The binder covers a largely hydrophobic surface on HypA, a nickel metallochaperone for hydrogenase maturation, here from Actinomycetes. This surface takes in the target's N-terminus, the helix that follows it and part of a neighbouring helix, with the C-terminal tail alongside. The binder is a helical miniprotein of 79 residues. All structures and binding effects described here are computed predictions, and none has been measured.

Target sequence: MHEIGYCAGVLEAVERRAAGRPVARIGVLVGALHRISPAAFEQSFQLVADGGVASGARTEVAIAPVRASCTACPAAFESTEASPACPDCHSTQVATQGGDELVLQWVEYTEAQDGAAAREHAGPVPVAVREDH

Starting binder: SEEEVLEMFKKMIRKHPRYMQKFFKRLDELEEYFDELSGEELFEMFEELEEDFSEEDYEFFKNLFKDGSFKRIMRRISQ

Folding the sequences together gives this model.
Amino acid sequence: MHEIGYCAGVLEAVERRAAGRPVARIGVLVGALHRISPAAFEQSFQLVADGGVASGARTEVAIAPVRASCTACPAAFESTEASPACPDCHSTQVATQGGDELVLQWVEYTEAQDGAAAREHAGPVPVAVREDH
Amino acid sequence: SEEEVLEMFKKMIRKHPRYMQKFFKRLDELEEYFDELSGEELFEMFEELEEDFSEEDYEFFKNLFKDGSFKRIMRRISQ
Repeated sequence: MHEIGYCAGVLEAVERRAAGRPVARIGVLVGALHRISPAAFEQSFQLVADGGVASGARTEVAIAPVRASCTACPAAFESTEASPACPDCHSTQVATQGGDELVLQWVEYTEAQDGAAAREHAGPVPVAVREDH
Repeated sequence: SEEEVLEMFKKMIRKHPRYMQKFFKRLDELEEYFDELSGEELFEMFEELEEDFSEEDYEFFKNLFKDGSFKRIMRRISQ
């Protein structure tokens, strides 16, 4: 269910970038804390994109983990949890970052123009998710 | 018809993408209670997030939540 809201935001960024050009594929980086599967994202994206320039577009979704560093031992690890325990020493004294990304990484257009590659690297353009906090 | 409502709903998502992100994020926080939420409660949640909708778009959402269409669409999509 929450995939639809994320897909709406990504679609806005895609359509703004495309400026009317038909889109074949997109690349998206999604933080693990969003609990989104790539398959569910694509189904929802195709739903919201239907009837526009990105109609029928495929998605390549990469999941970005939470990066964690234990402060009680030298362990560094990746997690899908916001507050993980250290796997080595079991301490809860763990510093975390990342895992909340929503980034349109690239757009691939249906037609190559003037010998140029069809894929345009967007750069890391964050898709805004408004929070009251 | 239900298909016409679904097509208009898709258009509204594209027309109001930032609002829809906020609404679905809010709804996800209440996922456990979704089946217990009435159409009136969903509409109140919609209004709480405040947006300058045209009169036409506002009436569409009002009817969508209050006539049960939103819940039917969400169940259909989630299958």

At the start, the binder's first helix lays Lys10, Ile13 and Arg14 across target Ile4, Ala8, Leu11, Leu47 and Val48. Its second helix brings Phe24, Leu27 and Asp28 to the target's N-terminus, and its fifth adds Met74 and Ile77 beside target Ile4. Mutations are always in the binder. Each variant is made from, and compared with, the best design so far, called the reference.

The binder with K22Y/E29D is predicted to roughly match the reference. Neither Lys22 nor Glu29, both in the second helix, has a lasting contact with the target, so there may be little to lose. The variant cannot be placed reliably on the target, and the starting design remains the reference.

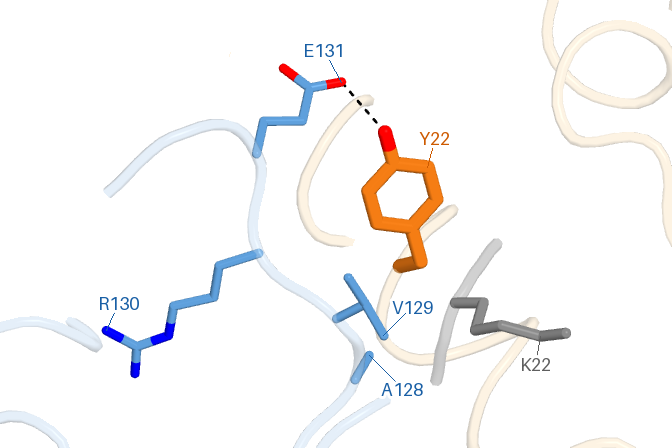
K22Y near target Ala128, Val129, Arg130 and Glu131, with the old side chain in gray, the new one in orange and target residues in blue. Here and below, any dashes link polar atoms that lie close in one sampled model; the text goes by what most predictions agree on, which may be fewer bonds.

In this binder, E7R/F24P reduces predicted binding. Glu7 lies close to the like-charged target Asp50, so arginine could in principle help. Phe24, however, covers target Met1, Ile4 and Gly5, and proline both removes that ring and tends to break helices. This is the likelier cause, though the variant's pose is uncertain. Both mutations are dropped.

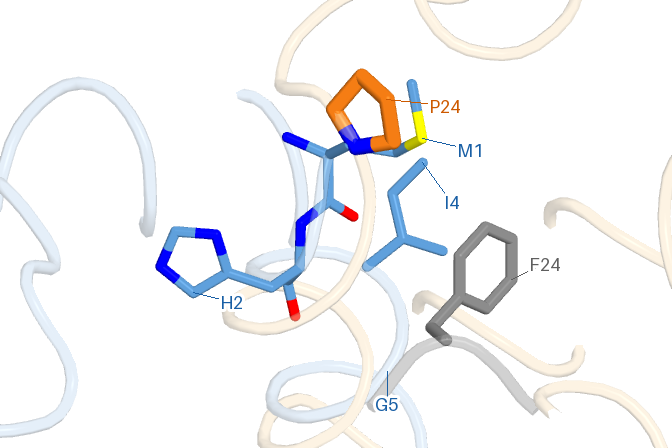
F24P overlaid on the reference pose, with target Met1, His2, Ile4 and Gly5.

The L27V/F34M variant's modelled binding parallels that of the reference. Val27 still reaches target Met1, whereas Met34 gives up the contact that Phe34 makes with it. Binder Asp28 and Ser78 now touch Met1, perhaps compensating for this and for small losses at target Ile4 and Ala8. The reference stays.

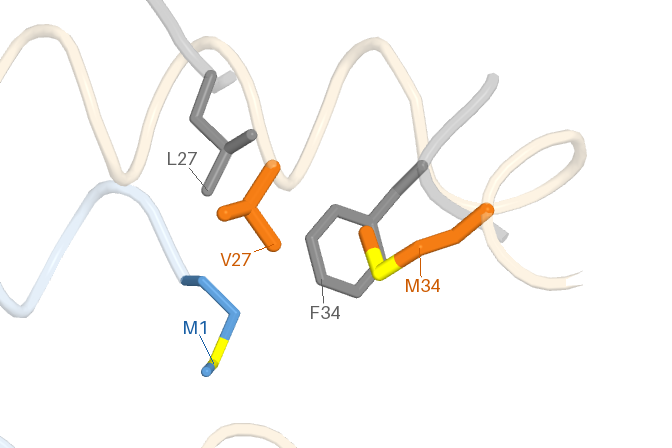
L27V/F34M beside target Met1.

Probably, K25Y/L27F leaves the binder holding the target about as tightly, going by the prediction. Lys25 trades its salt bridge with target Glu131 for tyrosine packing against Val129 and Glu131, while Phe27 takes over the contact with target Met1. Position 27 seems to accept hydrophobic side chains of different sizes. Neither mutation is kept.

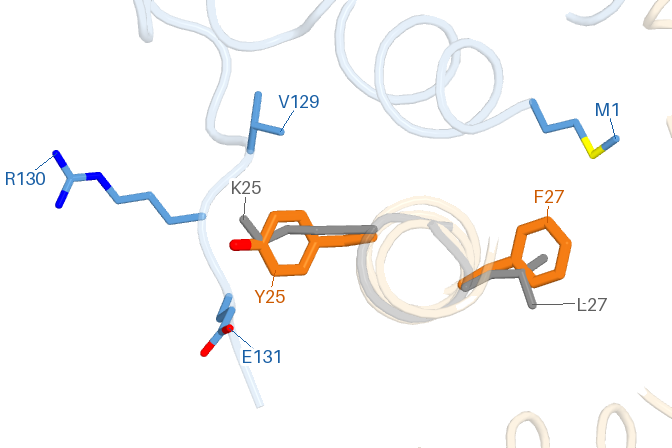
K25Y/L27F with target Met1, Val129, Arg130 and Glu131.

R14M/K25G/I77F, compared with the reference, is predicted to enhance affinity. Arg14 loses its hydrogen bonds to the backbone of target Val48 and Asp50, and Met14 instead lies along target Ala8, Leu11 and Glu12. Phe77 retains the isoleucine's contacts with target Ile4 and Leu47 and extends to Ser44 and Val48. Gly25 gives up the Glu131 salt bridge and only grazes target His2. Nearby, binder Lys10 exchanges its Asp50 salt bridge for contact with Val48 and a hydrogen bond to the Leu47 backbone, and Glu7 no longer sits close to Asp50. Fuller coverage of the hydrophobic surface plausibly outweighs the lost polar contacts, although the mutations' shares cannot be separated. This variant becomes the reference.

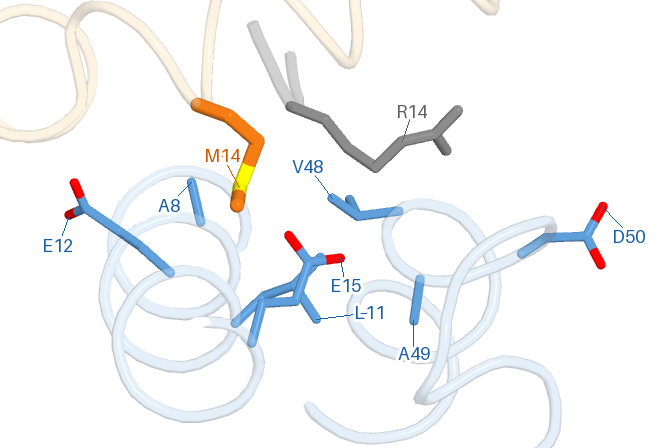
R14M among target Ala8, Leu11, Glu12, Val48 and Asp50.

The binder with F24Y/D28E/F77I is predicted to fall far short of the reference. No dependable pose emerges, so only the old contacts offer clues. Tyr24 adds a hydroxyl to a ring that rests against target Met1, His2 and Ile4, Glu28 lengthens the side chain that hydrogen-bonds to His2, and Ile77 removes the ring spanning target Ile4 to Val48. The set is discarded.

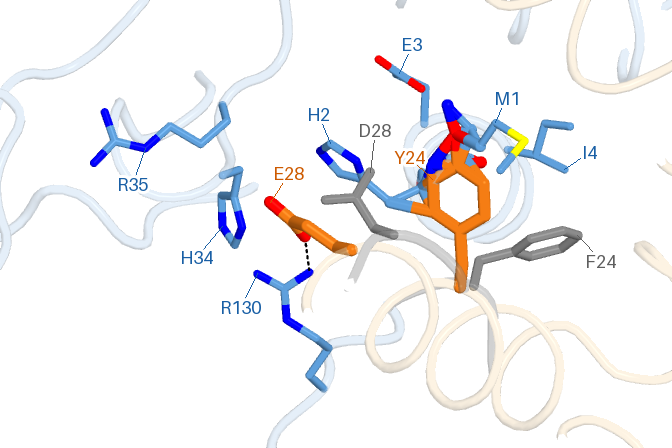
F24Y/D28E near target Met1, His2, Glu3 and Ile4.

In this binder, I13L/P17A boosts computed binding. Leu13 turns to target Ile4, where Ile13 meets Ala8 and Val48. Pro17 only brushes target Gly9, and Ala17 makes no steady contact, but binder Gln21 gains a hydrogen bond to the target Gly5 backbone. Replacing the proline may let the second helix settle differently. Both mutations carry forward.

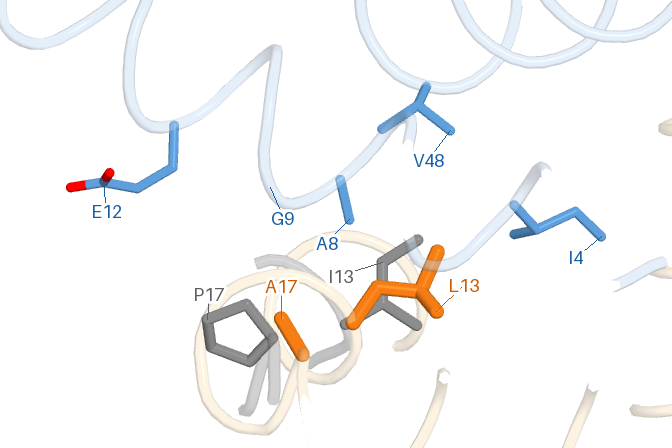
I13L/P17A with target Ile4, Ala8, Gly9 and Val48.

The L6F/R18Y/D28E variant's predicted binding outperforms that of the reference. Phe6 reaches target Leu47, which Leu6 does not. Tyr18 keeps the arginine's contact with target Ala128 and adds Val127, while binder Gln21 moves its hydrogen bond from Gly5 to the backbone of target Pro126. Glu28 still bonds to target His2 but loses the aspartate's contacts with Met1 and the His2 backbone. The added aromatic packing is a plausible source of the gain, and D28E is evidently tolerable here. This is the new reference.

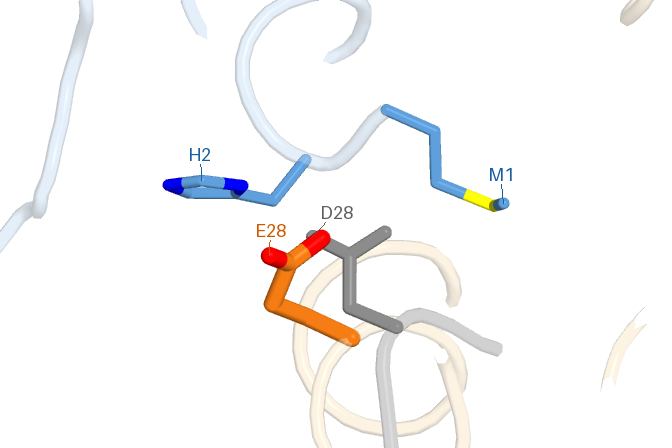
D28E beside target Met1 and His2.

Probably, F24A/M74L/Q79T leaves the binder holding the target far less tightly, according to the prediction. Alanine cannot fill the space that Phe24 occupies against target Met1, His2 and Ile4. The other mutations alter Met74, which also touches Ile4, and the terminal Gln79, whose backbone bonds to target Gln43. The pose is unresolved, but a gap near Ile4 is a reasonable guess. None is retained.

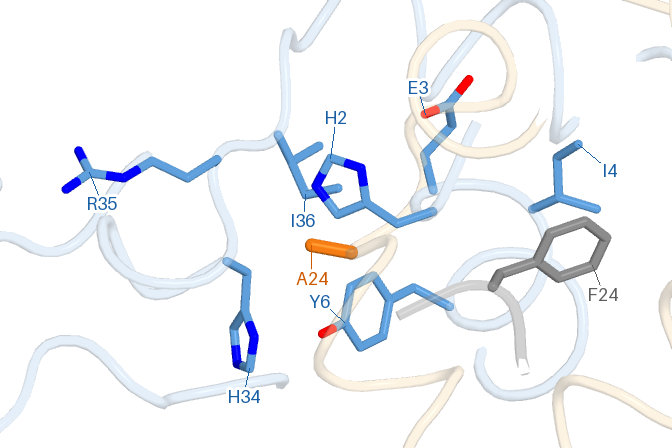
F24A overlaid on the reference pose, with target His2, Glu3, Ile4 and Tyr6.

K22Y/E29D, compared with the present reference, is predicted to reduce affinity sharply. The same pair is neutral in the starting design, but Lys22 now lies against target Ala128, where a bulky ring may fit poorly. Glu29 still has no lasting contact. With no trustworthy pose, that explanation is tentative, and the pair is again left out.

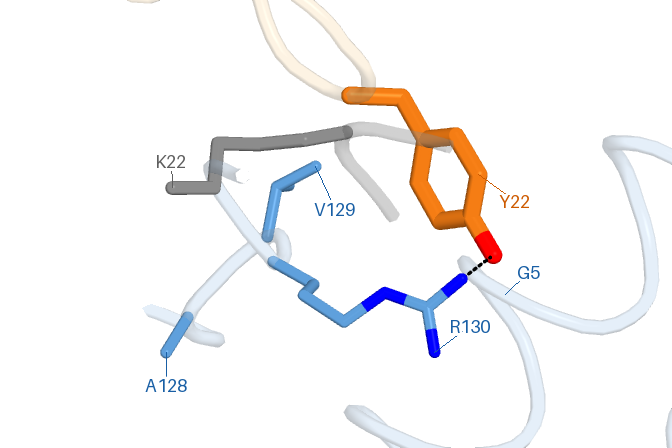
K22Y near target Gly5, Ala128, Val129 and Arg130.

The binder with M14R/F77I is expected to underperform the reference by a wide margin. Both mutations restore starting residues, removing the methionine along target Ala8, Leu11 and Glu12 and the ring over target Ile4, Ser44, Leu47 and Val48. The variant has no well-defined pose. The result suggests that at least one of these hydrophobic side chains matters greatly, and both stay.

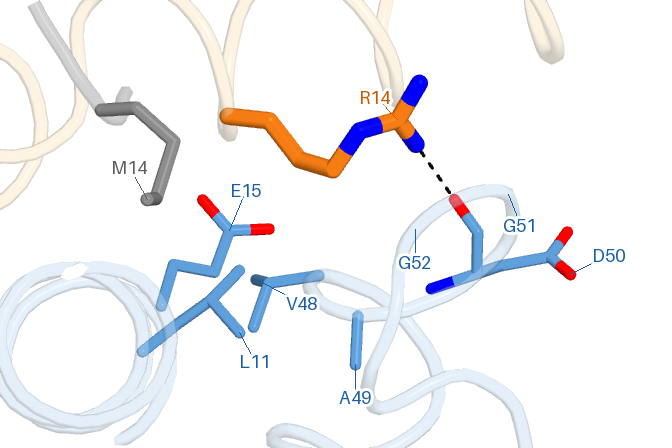
M14R near target Leu11, Glu15, Val48 and Asp50.

In this binder, A17L/Y18R strongly reduces predicted binding. Ala17 by now sits against target Ala8, where a branched leucine may crowd the helix. Arg18 puts a flexible, charged side chain in place of the ring on target Val127 and Ala128. The modelled placement is too uncertain to tell these effects apart, and the reference is unchanged.

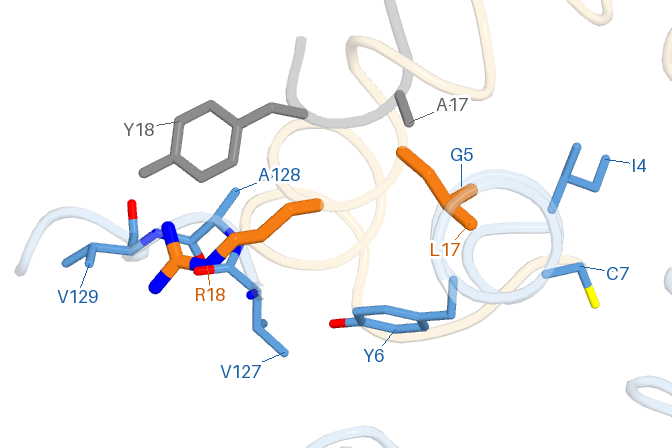
A17L/Y18R overlaid on the reference pose, with target Ile4, Gly5, Val127 and Ala128.

The Y18W/F77N variant's computed binding falls far below that of the reference. Asn77 offers a small polar amide to the hydrophobic patch of target Ile4, Leu47 and Val48, which is probably costly. Tryptophan may also be too large for the place of Tyr18 beside target Val127 and Ala128. No clear pose is found, and neither mutation is adopted.

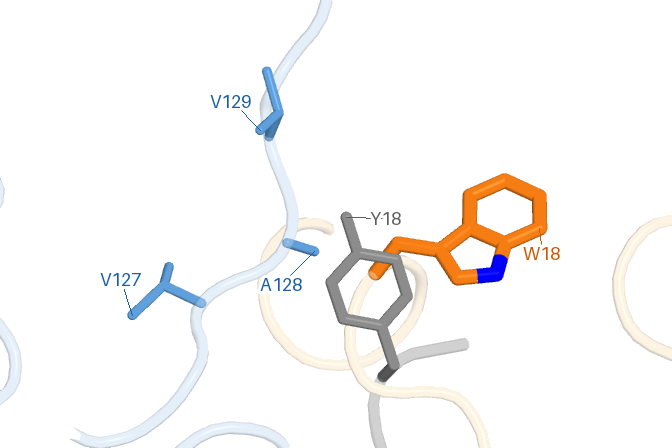
Y18W overlaid on the reference pose, with target Val127, Ala128 and Val129.

Probably, F6V/K10V/L27M leaves the binder with much weaker predicted binding. Valine is likely too short to reach target Leu47 from position 6, and it cannot reproduce Lys10, which lies along target Val48 and hydrogen-bonds to the Asp50 backbone. Met27 is a less likely cause, given the earlier tolerance beside target Met1. The pose is again doubtful, and the reference stands.

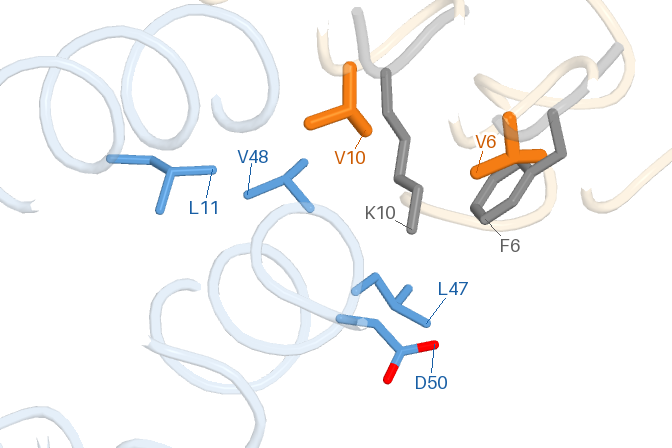
F6V/K10V with target Leu11, Leu47, Val48 and Asp50.

A17N/K22I, compared with the reference, is predicted to enhance affinity. Asn17 replaces the alanine's contact with target Ala8 by a hydrogen bond to the Gly5 backbone, which glycine leaves accessible to a short polar side chain. Ile22 keeps the contact with target Ala128 and offers it an uncharged, hydrophobic partner. Binder Leu13 now also reaches Ala8, while Tyr18 eases away from Val127. Either mutation may contribute, and both enter the reference.

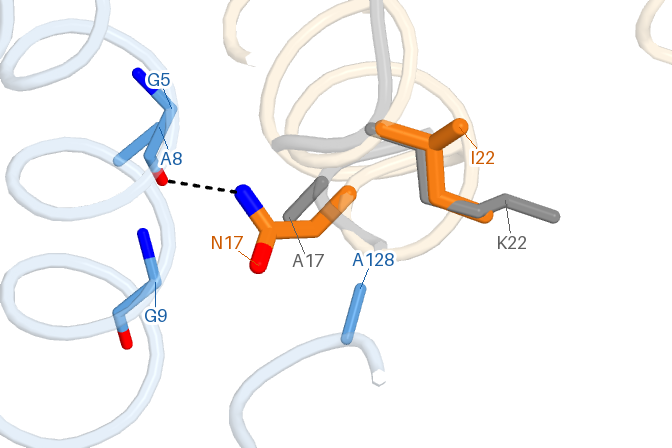
A17N/K22I with target Gly5, Ala8, Gly9 and Ala128.

The binder with K10M/L27V/E28N is predicted to bind far less well than the reference. Met10 could still cover target Val48 but lacks the amine to bond with the Asp50 backbone. Glu28 at this stage bonds to the target His2 side chain and the backbone of Met1 and His2, an arrangement that the shorter, neutral asparagine may not sustain. Val27 is tolerated in an earlier variant, so these polar losses are the stronger suspects, though the pose is unreliable. All are set aside.

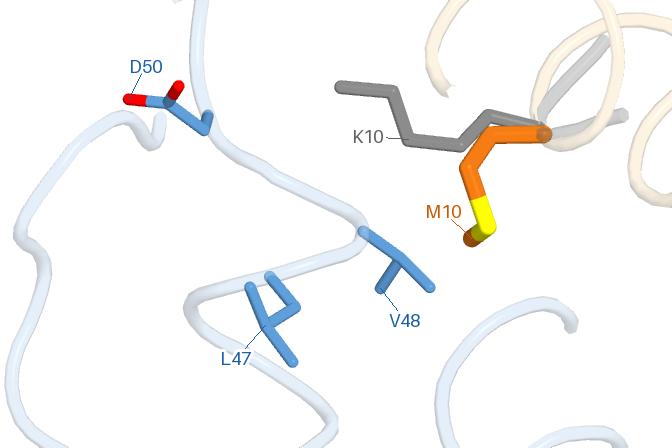
K10M overlaid on the reference pose, with target Leu47, Val48 and Asp50.

In this binder, Y18I/E29S greatly reduces modelled binding. Ile18 meets target Pro126 and Ala128, whereas Tyr18 only skims Val127 and Ala128, so its own contacts do not explain the loss. Ser29, however, gives up a salt bridge that Glu29 has come to form with target Arg130. The hydrogen bonds from binder Asn17 to Gly5 and from the Phe77 backbone to Gln43 also disappear, suggesting a wider shift. The variant is not kept.

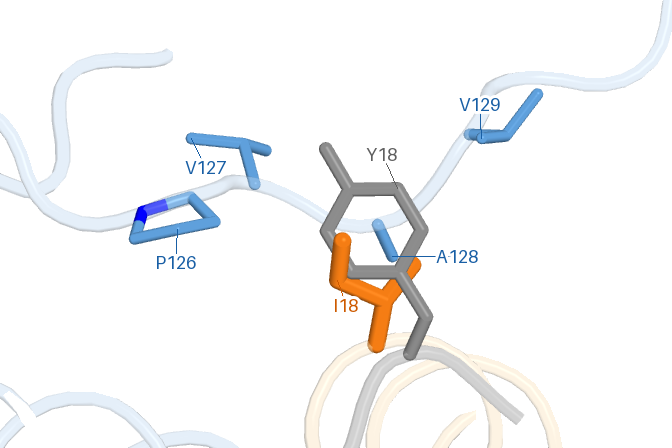
Y18I beside target Pro126, Val127, Ala128 and Val129.

The Y18S/E29D/S78T variant's predicted binding lags far behind that of the reference. Ser18 removes the ring beside the target's tail, and Asp29 keeps its charge but may be too short to reach target Arg130. Ser78 has only a glancing contact with target Gln43. Without a credible pose the cause stays open, and the reference is retained.

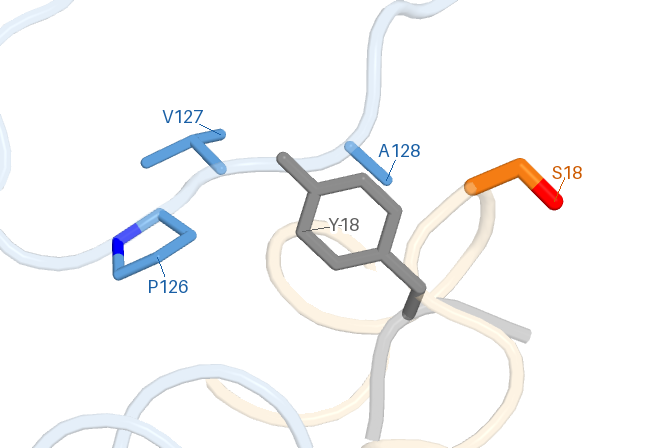
Y18S overlaid on the reference pose, with target Pro126, Val127 and Ala128.

The best design overall is the A17N/K22I variant, which differs from the start by L6F/I13L/R14M/P17N/R18Y/K22I/K25G/D28E/I77F. It is predicted to bind far better than the starting design, and its interface is modelled with confidence.

Final binder: SEEEVFEMFKKMLMKHNYYMQIFFGRLEELEEYFDELSGEELFEMFEELEEDFSEEDYEFFKNLFKDGSFKRIMRRFSQ

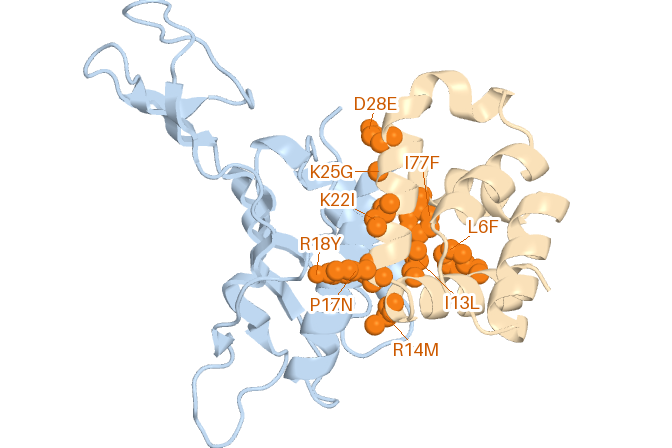
The whole final complex, with the target in pale blue, the binder in pale orange and side chains that differ from the start as orange spheres.

The predictions favor a binder that covers this target's hydrophobic surface closely. Phe24 lies over target Met1 and Ile4, Phe77 spans Ile4, Ser44, Leu47 and Val48, and Leu13, Met14 and Met74 complete the cover of Ile4, Ala8 and Leu11. Position 27, beside target Met1, appears more forgiving among hydrophobic side chains.

Around this core, the predictions favor polar side chains that reach specific partners: Lys10 to the target Asp50 backbone, Asn17 to the Gly5 backbone, Gln21 to the Pro126 and Ala128 backbone, Glu28 to Met1 and His2, and Glu29 to Arg130. Beside the tail, they favor isoleucine at 22 and tyrosine at 18, although the final contacts do not explain the latter.

The changes to avoid are replacing the phenylalanine at 24 or 77, the lysine at 10 or the tyrosine at 18, putting leucine at 17, and shortening Glu29 once it pairs with Arg130. Each of these appears only alongside other mutations, so the evidence is strongest where the predicted loss recurs.